Shaping a nanobody against a TnsA N-terminal domain protein

We start with a 115-residue nanobody that sits with its CDR loops and part of its framework against our target, a TnsA endonuclease N-terminal domain-containing protein from Microbacterium sp. SCN 69-37. Nobody has measured binding here; every structure and outcome is a computed prediction.

Here is the target: MARAVSIRAEVEWVIGGKHDRRDVLDAADVPFESVDVVRTPSSWKYKRNYEGYYWAATTGSHVWFESLYERAALMRLDRDRRVVGLAAQPMWIHWSGGLGKHAPDFFVRYRGGGAAIVDVKPVR

And here is the starting design: QVQLQESGGGLVQAGGSLRLSCAASGSSVSKHNVTWYRQAPGKQREWVATMYARGYPTYASSVEGRFTLSRDNAKNTVYLQMNSLKPEDTAVYYCNLRPYYNSYWGQGTQVTVSS

A model of the two together, with the target as the first chain:
């Protein structure tokens, strides 16, 4: 019998200008808080009015945001003393079966090694 | 301009020790996350360890317990003390720092561990 079709996820990231891509299960030791931003806006397209760089005291680096909601989320994360790493758009997540790809808004690294992917949505 | 220089690599027998240095200019190591990577010939660059700006170190599972990060702010340098070296630690070691929009890399220092 044919195996049931399953949805697989791969992650793609950039370190030092070099792209790498693996099954998500093989990416546990990737430091997504320290990789390059994967999404580069076209220089000929019109930019959104509320994008910019937030300077994060946590890392001493700028973190890109694309909305005021994202900036507010960054401010809350930067004040959280448990956060040690904070990166914008750190990877592409690719799903099989034609589901496309997604770059999360942020990756967060916590003291003790815990991590989260954050997607900021304007909700009530 | 931010510049990084790795040093301290060399040839060492298995079980031996080396201390690598990542010296920075144009930016402070105490205010940024500093990350060590390594790359063996024909392999992808692999994460080794991170010194977070808040002074908290983390290590890849393959080196935890053998490698230790430290930071000397007066010399603007992060150190990677490598003990109990194994042949599989043979690689070019790079440090990385991201003070602004871009990451900065040194040219690397070769570590060779003979059996």
């Amino acid at each position: 019998m044919a195996r049931a079709v399953s949805i697989r996820a791969e992650v793609e990231w950039v370190i030092g200008g070099k792209h790498d891509r693996r099954d998500v299960l093989d990416a546990a030791d990737v430091p997504f808080e320290s990789v390059d931003v994967v999404r580069t806006p076209s220089s000929w397209k019109y930019k959104r009015n509320y994008e910019g760089y937030y300077w994060a005291a946590t890392t001493g680096s700028h973190v890109w945001f694309e909305s005021l909601y994202e900036r507010a989320a960054l401010m809350r994360l930067d004040r959280d003393r448990r956060v040690v790493g904070l990166a914008a758009q750190p990877m592409w997540i690719h799903w099989s079966g034609g589901l496309g790809k997604h770059a999360p808004d942020f990756f967060v690294r916590y003291r003790g090694g815990g991590a989260a992917i954050v997607d900021v949505k304007p909700v009530r | 301009q931010v510049q990084l220089q790795e040093s301290g690599g060399g040839l060492v027998q298995a079980g031996g020790s080396l201390r690598l240095s990542c010296a920075a200019s144009g930016s402070s190591v105490s205010k940024h996350n500093v990350t060590w990577y390594r790359q063996a010939p024909g392999k992808q660059r692999e994460w080794v360890a991170t010194m977070y700006a808040r002074g908290y170190p983390t290590y890849a599972s393959s080196v935890e317990g053998r490698f230790t990060l430290s930071r000397d702010n007066a010399k603007n340098t992060v150190y990677l003390q490598m003990n109990s070296l194994k042949p599989e630690d043979t690689a070019v070691y790079y440090c990385n720092l991201r003070p602004y929009y871009n990451s900065y890399w040194g040219q690397g220092t070769q570590v060779t561990v003979s059996s």

Numbering runs sequentially along each chain, without an antibody scheme. In CDR2, the binder's Tyr52 lies against the target's Glu33 and Val84, while its Arg54 reaches the target backbone around Asp80. CDR1 meets the target's Thr59 and Gly60, CDR3 its Tyr53 and His62, and framework aromatics cover its Ile15 and Pro31. Each mutant is built on the best design so far, which we call the parent sequence.

1. Regarding the target, the R98P mutant is predicted to be about as good a binder as the parent sequence. In CDR3, Arg98 hydrogen-bonds to the backbone of the target's Val35, whereas proline only grazes the target's Ser61. New contacts elsewhere may compensate, including hydrogen bonds from the binder's Asn33 and Tyr37 to the target backbone. We keep the parent.

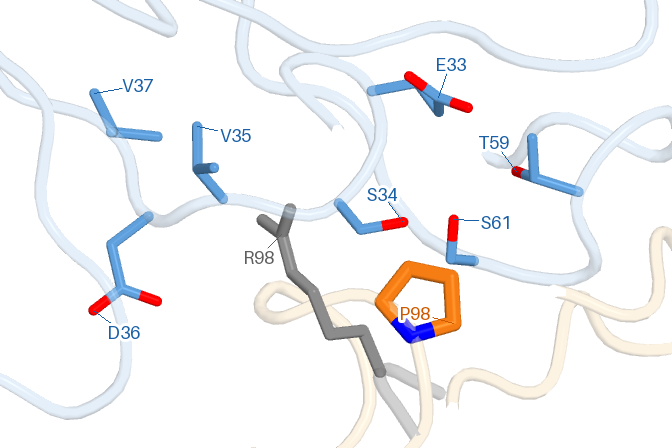
R98P near the target's Ser34, Val35 and Ser61, with the old side chain gray, the new one orange and target residues blue. Dashes in these pictures mark polar contacts in a single prediction; the discussion ignores those that don't recur across predictions.

2. Now, when it comes to Y52N with S103K, predicted binding gets far worse. The binder's Tyr52 hydrogen-bonds to the target's Glu33 and rests against it and Val84, while Ser103 in CDR3 just brushes the target's Asp36. The mutant has no reliable placement, so we can only infer that asparagine is too short for the tyrosine's job.

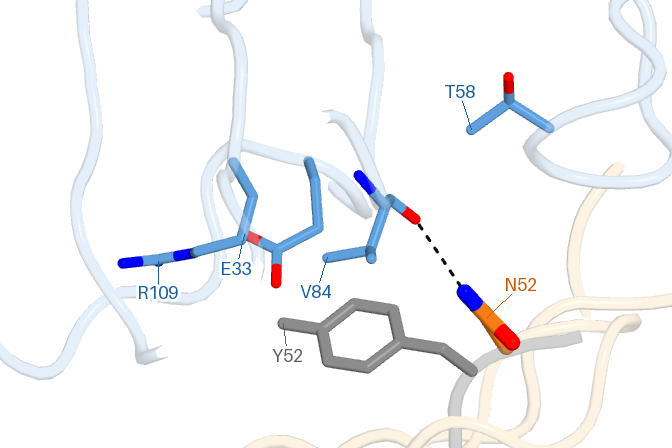
Y52N beside the target's Glu33 and Val84.

3. So here's the deal with the T35Q, Y52L, A53L and S103H mutant: it is expected to bind far worse. Leucine at 52 cannot hydrogen-bond to the target's Glu33, and leucine at 53 may crowd the target's Thr59, where the small alanine nestles. The other two positions make only glancing contact in the parent, but without a trustworthy pose we cannot clear them.

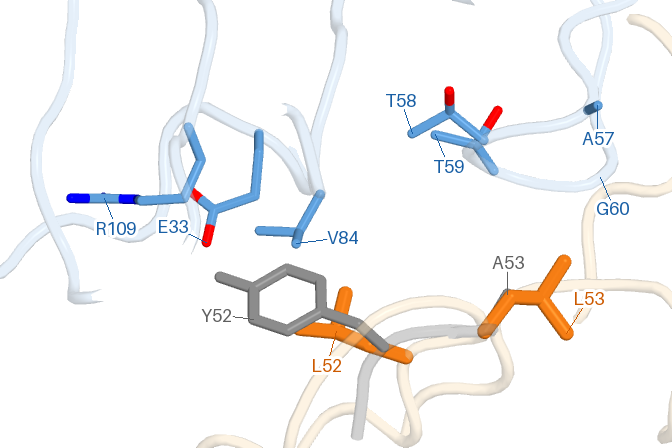
Y52L and A53L near the target's Glu33, Thr59 and Val84.

4. Here is the call for N33S, Y52S, Y56F and Y100W: computed binding is sharply down. All three loops change at once. Besides Tyr52, we disturb the binder's Asn33 against the target's Thr59, its Tyr56 against the target's Arg111, and its Tyr100 against the target's His62. No convincing complex emerges, and we cannot divide the blame.

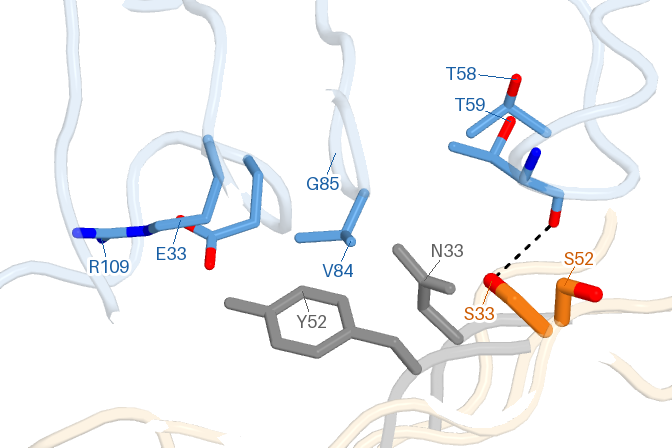
N33S and Y52S near the target's Glu33, Thr59 and Val84.

5. Looking at Y52I, Y100N, Y101R and S103T, the predicted binding verdict is strongly unfavorable. These swaps strip away the rings that lie on the target's Val84, His62 and Tyr53. Where the replacements would sit is uncertain, but losing so much flat packing surface is a plausible cause.

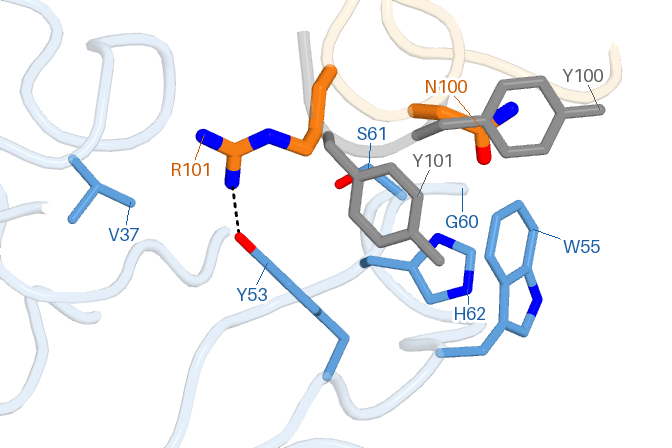
Y101R and Y100N beside the target's Tyr53 and His62.

6. Regarding the target, the mutant with Y52W and Y100H is modelled as a far worse binder than the parent sequence. Both positions stay aromatic, yet the binder finds no dependable seat. Perhaps a ring alone is not enough: tryptophan is bulkier and lacks the hydroxyl that tyrosine can offer the target's Glu33. The change against the target's His62 may also contribute.

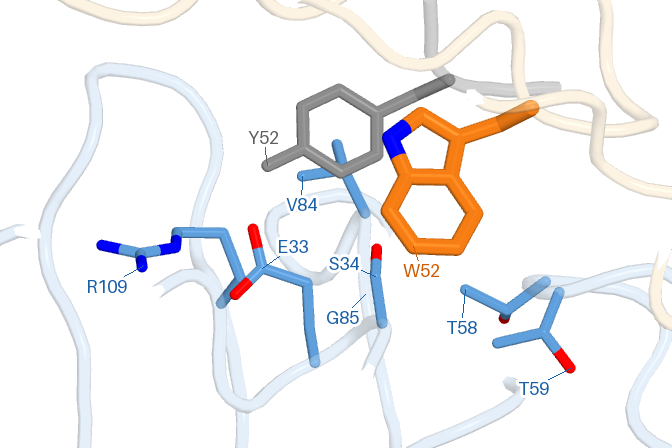
Y52W among the target's Glu33, Val84 and Arg109.

7. Now, when it comes to T50V, Y52T, Y56F and Y101W, expected binding gets much worse. The binder's Thr50 has no lasting contact to lose, but the three tyrosines lie against the target's Glu33, Arg111 and Tyr53, respectively. The new pose is unresolved. Every steep drop so far involves Tyr52, which is suggestive, although it never changes alone.

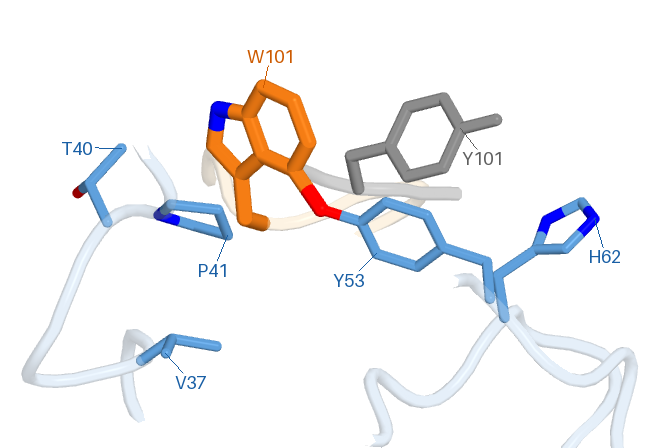
Y101W near the target's Pro41, Tyr53 and His62.

8. So here's the deal with the Y100G mutant: it is predicted to bind the target better. Tyr100 leans on the target's His62, whereas glycine makes backbone-to-backbone hydrogen bonds with the target's Gly60 and His62. Being small and flexible, it probably lets the CDR3 main chain move in close. The binder's Tyr52 also gains packing with the target's Arg109, while its Asn33 stops packing against the target's Thr59. This becomes the parent sequence.

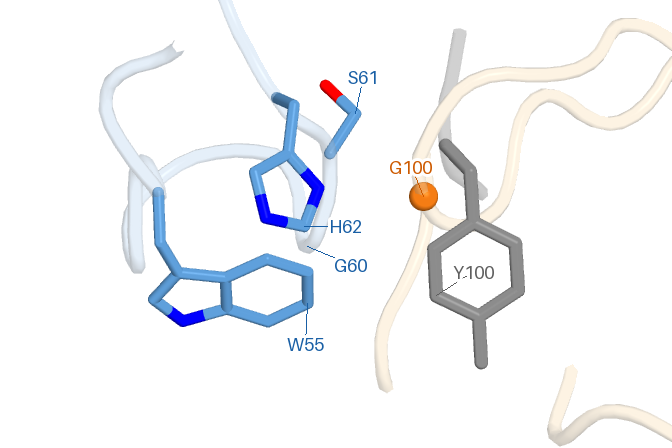
Y100G beside the target's Gly60, Ser61 and His62.

9. Here is the call for N33D with P99Y: modelled binding is way down. The binder's Asn33 hydrogen-bonds to the backbone of the target's Val84, and its Pro99 skims the target's Gly60. Aspartate's side chain cannot donate a hydrogen bond as asparagine's can, and tyrosine may reshape CDR3. With no credible pose, either explanation stays open.

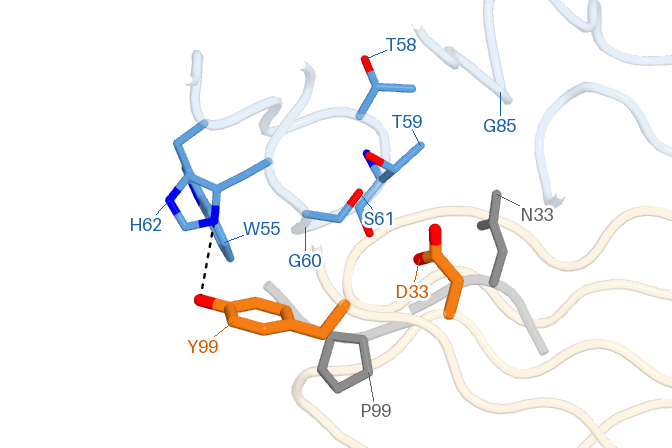
P99Y and N33D near the target's Thr59, Gly60 and His62.

10. Looking at R54F with R98W, the computed verdict is very unfavorable. The binder's Arg54 hydrogen-bonds to the target's Thr58 and the backbone of its Asp80, Arg81 and Val83. In this parent, Arg98 also forms a salt bridge with the target's Asp36. The mutant cannot be placed with confidence, plausibly because uncharged rings are poor substitutes in such polar surroundings.

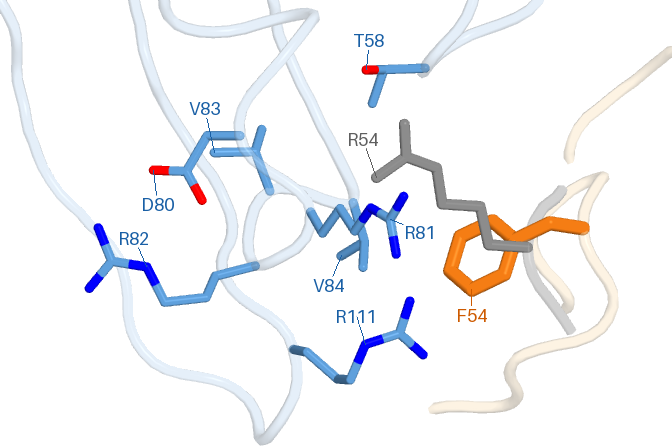
R54F among the target's Thr58, Asp80, Arg81 and Val83.

11. Regarding the target, the Y52K, R54K, Y56N and Y101L mutant is predicted to be a much worse binder than the parent sequence. Lysine keeps the charge at 54 but lacks arginine's broad, flat array of hydrogen-bond donors. The rings against the target's Val84, Arg111 and Tyr53 go too. Any of these losses could explain why no clear pose appears.

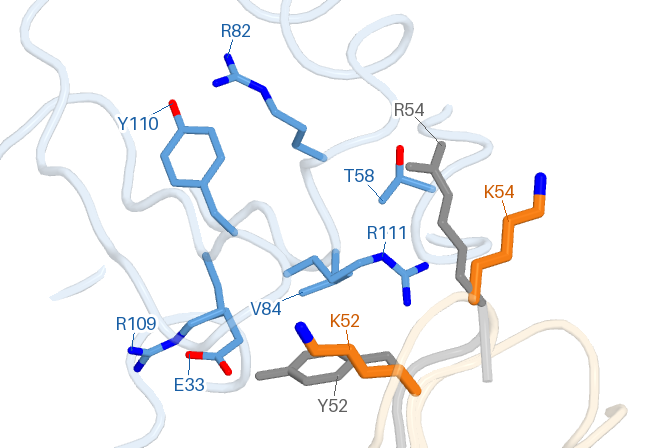
R54K and Y52K, with mutant and parent overlaid, near the target's Glu33, Thr58 and Val84.

12. Now, when it comes to R54A with R98H, predicted binding gets worse. This mutant still docks, but Ala54 merely brushes the target's Arg111, and His98 grazes the target's Val35, Gly60 and Ser61. Losing the arginines' hydrogen bonds and the salt bridge probably explains the drop. Since Arg98 proves dispensable in our first mutant, Arg54 is the likelier cause, though the parent has since changed.

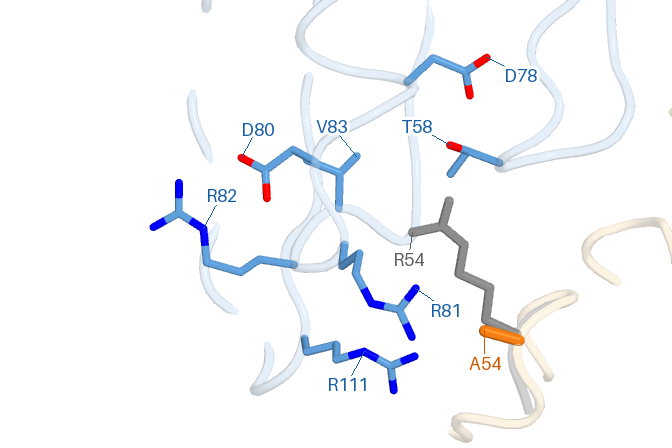
R54A near the target's Thr58, Asp80 and Arg111.

13. So here's the deal with the K31E, R98E, G100Y and Y101F mutant: it is computed to bind far worse. Glutamate at 98 would face the target's Asp36 with a like charge, and restoring Tyr100 may undo glycine's backbone pairing. Phe101 lacks the hydroxyl that likely bonds to the target's His62, while the binder's Lys31 has little contact to lose. No settled pose is available to check these ideas.

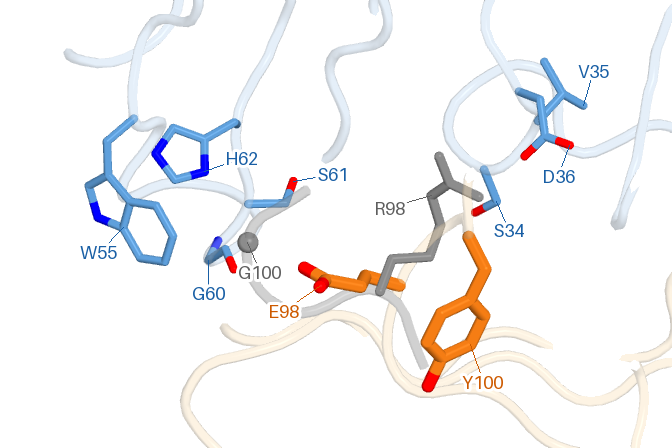
R98E and G100Y near the target's Asp36, Gly60 and His62.

14. Here is the call for Y52K, R54K, R98S and G100L: expected binding is steeply down. Lysine at 52 would put a positive charge near the target's Arg109, serine cannot keep the salt bridge to the target's Asp36, and leucine may hold CDR3 away from the target backbone. Arg54 changes as well, and the docking is too uncertain to single out a swap.

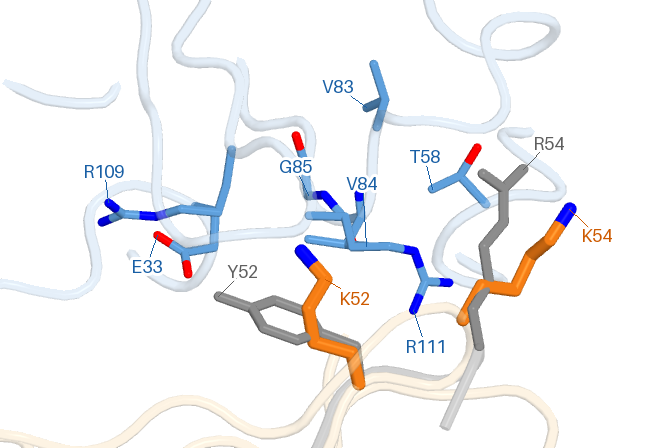
R54K and Y52K, with mutant and parent overlaid, beside the target's Glu33, Val83 and Arg109.

15. Looking at G55D, R98P, P99A and Y101F, the predicted binding verdict is favorable. Tyr101 lies against the target's Tyr53 and His62, whereas Phe101 settles among the target's Val37, Pro41, Tyr53 and Trp64, a largely nonpolar patch that may suit a ring without a hydroxyl. Pro98 rests on the target's Ser34, Ala99 makes scant contact, and Asp55 makes none consistently. The binder's Gly100 loses its backbone bonds and the salt bridge goes, but its Ser103 now hydrogen-bonds to the target's Asp36. No swap can take the credit alone, and all four enter the parent sequence.

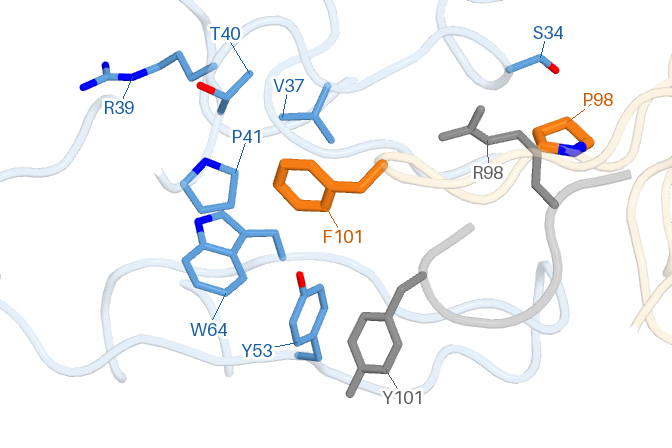
Y101F and R98P, with mutant and parent overlaid, near the target's Ser34, Val37, Pro41, Tyr53 and Trp64.

16. Regarding the target, the mutant with Y52P and F101M is expected to be a far worse binder than the parent sequence. Proline cannot supply tyrosine's hydrogen bond to the target's Glu33 and may distort CDR2. Methionine is hydrophobic but offers no flat face to the patch around the target's Tyr53. These remain inferences, as the mutant's position is undetermined.

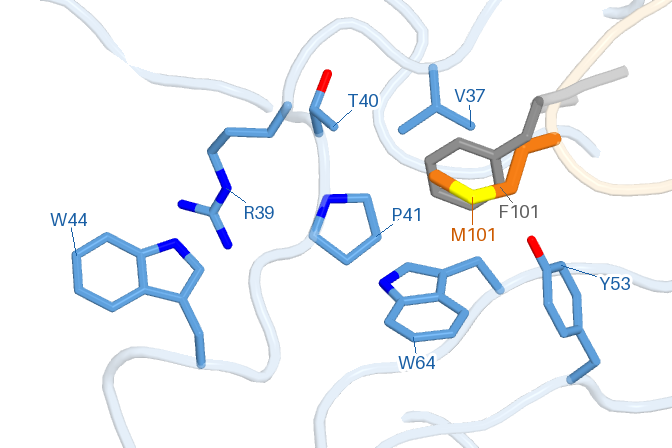
F101M among the target's Val37, Pro41, Tyr53 and Trp64.

17. Now, when it comes to P98K, modelled binding stays about where it is. Lysine keeps the packing against the target's Ser34 and adds hydrogen bonds to the backbone there and at Val35. The binder's His32 and Tyr56 gain contacts too, but its Phe101 loses the target's Val37 and Pro41, and its Asn33 stops packing against the target's Thr59. The changes seem to cancel, and we keep proline.

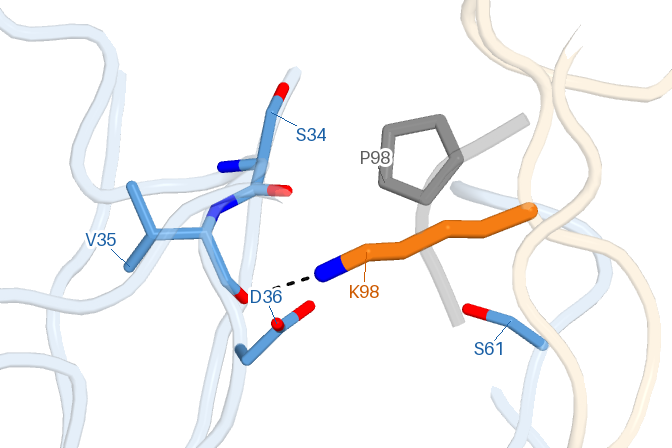
P98K beside the target's Ser34, Val35 and Asp36.

18. So here's the deal with the T35V and A99W mutant: it is predicted to bind better. Ala99 hardly reaches the target's Ser61, but Trp99 lies against the target's Trp55 and His62 and pairs its backbone with that of His62. Binder position 35 just grazes the target's Ser34 either way, so tryptophan's broad ring is a plausible contributor, though it is not tested alone. The binder's Asn33 gains a backbone bond to the target's Thr59, while its Phe101 leaves the target's Val37 and Trp64 and its Ser103 loses the bond to the target's Asp36. We keep both swaps.

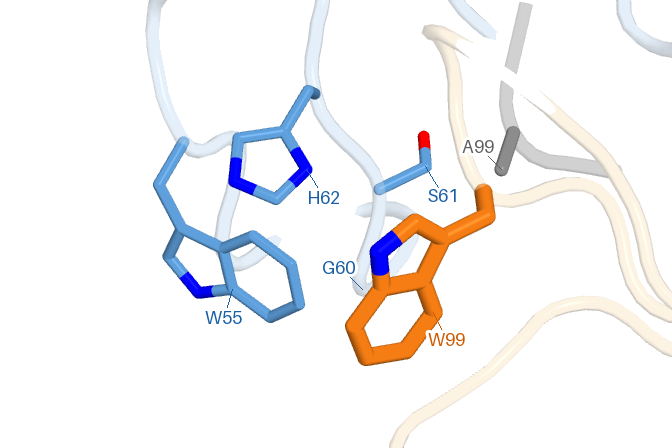
A99W beside the target's Trp55 and His62.

That mutant is our best overall, predicted to bind far better than the starting design, with a confidently modelled interface. It carries T35V, G55D, R98P, P99W, Y100G and Y101F.

Here is its sequence: QVQLQESGGGLVQAGGSLRLSCAASGSSVSKHNVVWYRQAPGKQREWVATMYARDYPTYASSVEGRFTLSRDNAKNTVYLQMNSLKPEDTAVYYCNLPWGFNSYWGQGTQVTVSS

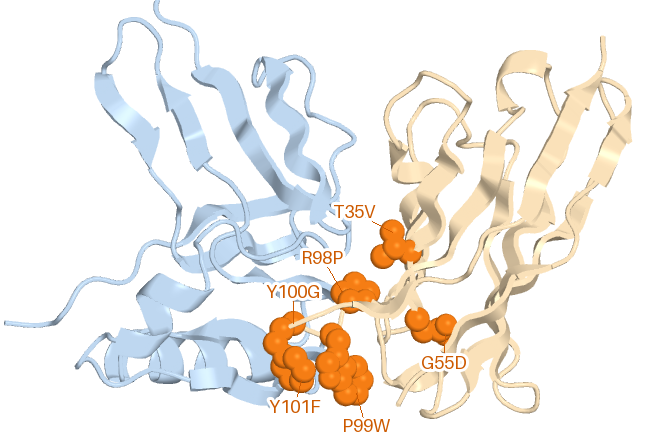
The whole final complex, with the target pale blue, the binder pale orange and side chains that differ from the start as orange spheres.

So what does this target want from a binder? The predictions favor keeping the CDR2 anchors: tyrosine at 52, with a ring for the target's Val84 and a hydroxyl for its Glu33; arginine at 54, donating hydrogen bonds to the target backbone; and tyrosine at 56, against the target's Arg111. The favored designs also retain Asn33 in CDR1, along with the framework aromatics Tyr37, Trp47 and Trp105, which are never varied here.

CDR3 has more freedom. There the predictions favor tryptophan at 99, glycine at 100 and phenylalanine at 101, bringing rings and a closely approaching backbone to the target's Tyr53, Trp55 and His62. Binder position 98 accepts arginine, proline or lysine. Avoid replacing the binder's Tyr52 or Arg54, and be wary of an acidic residue facing the target's Asp36: every mutant with such a swap is predicted to bind worse, although each carries other swaps too.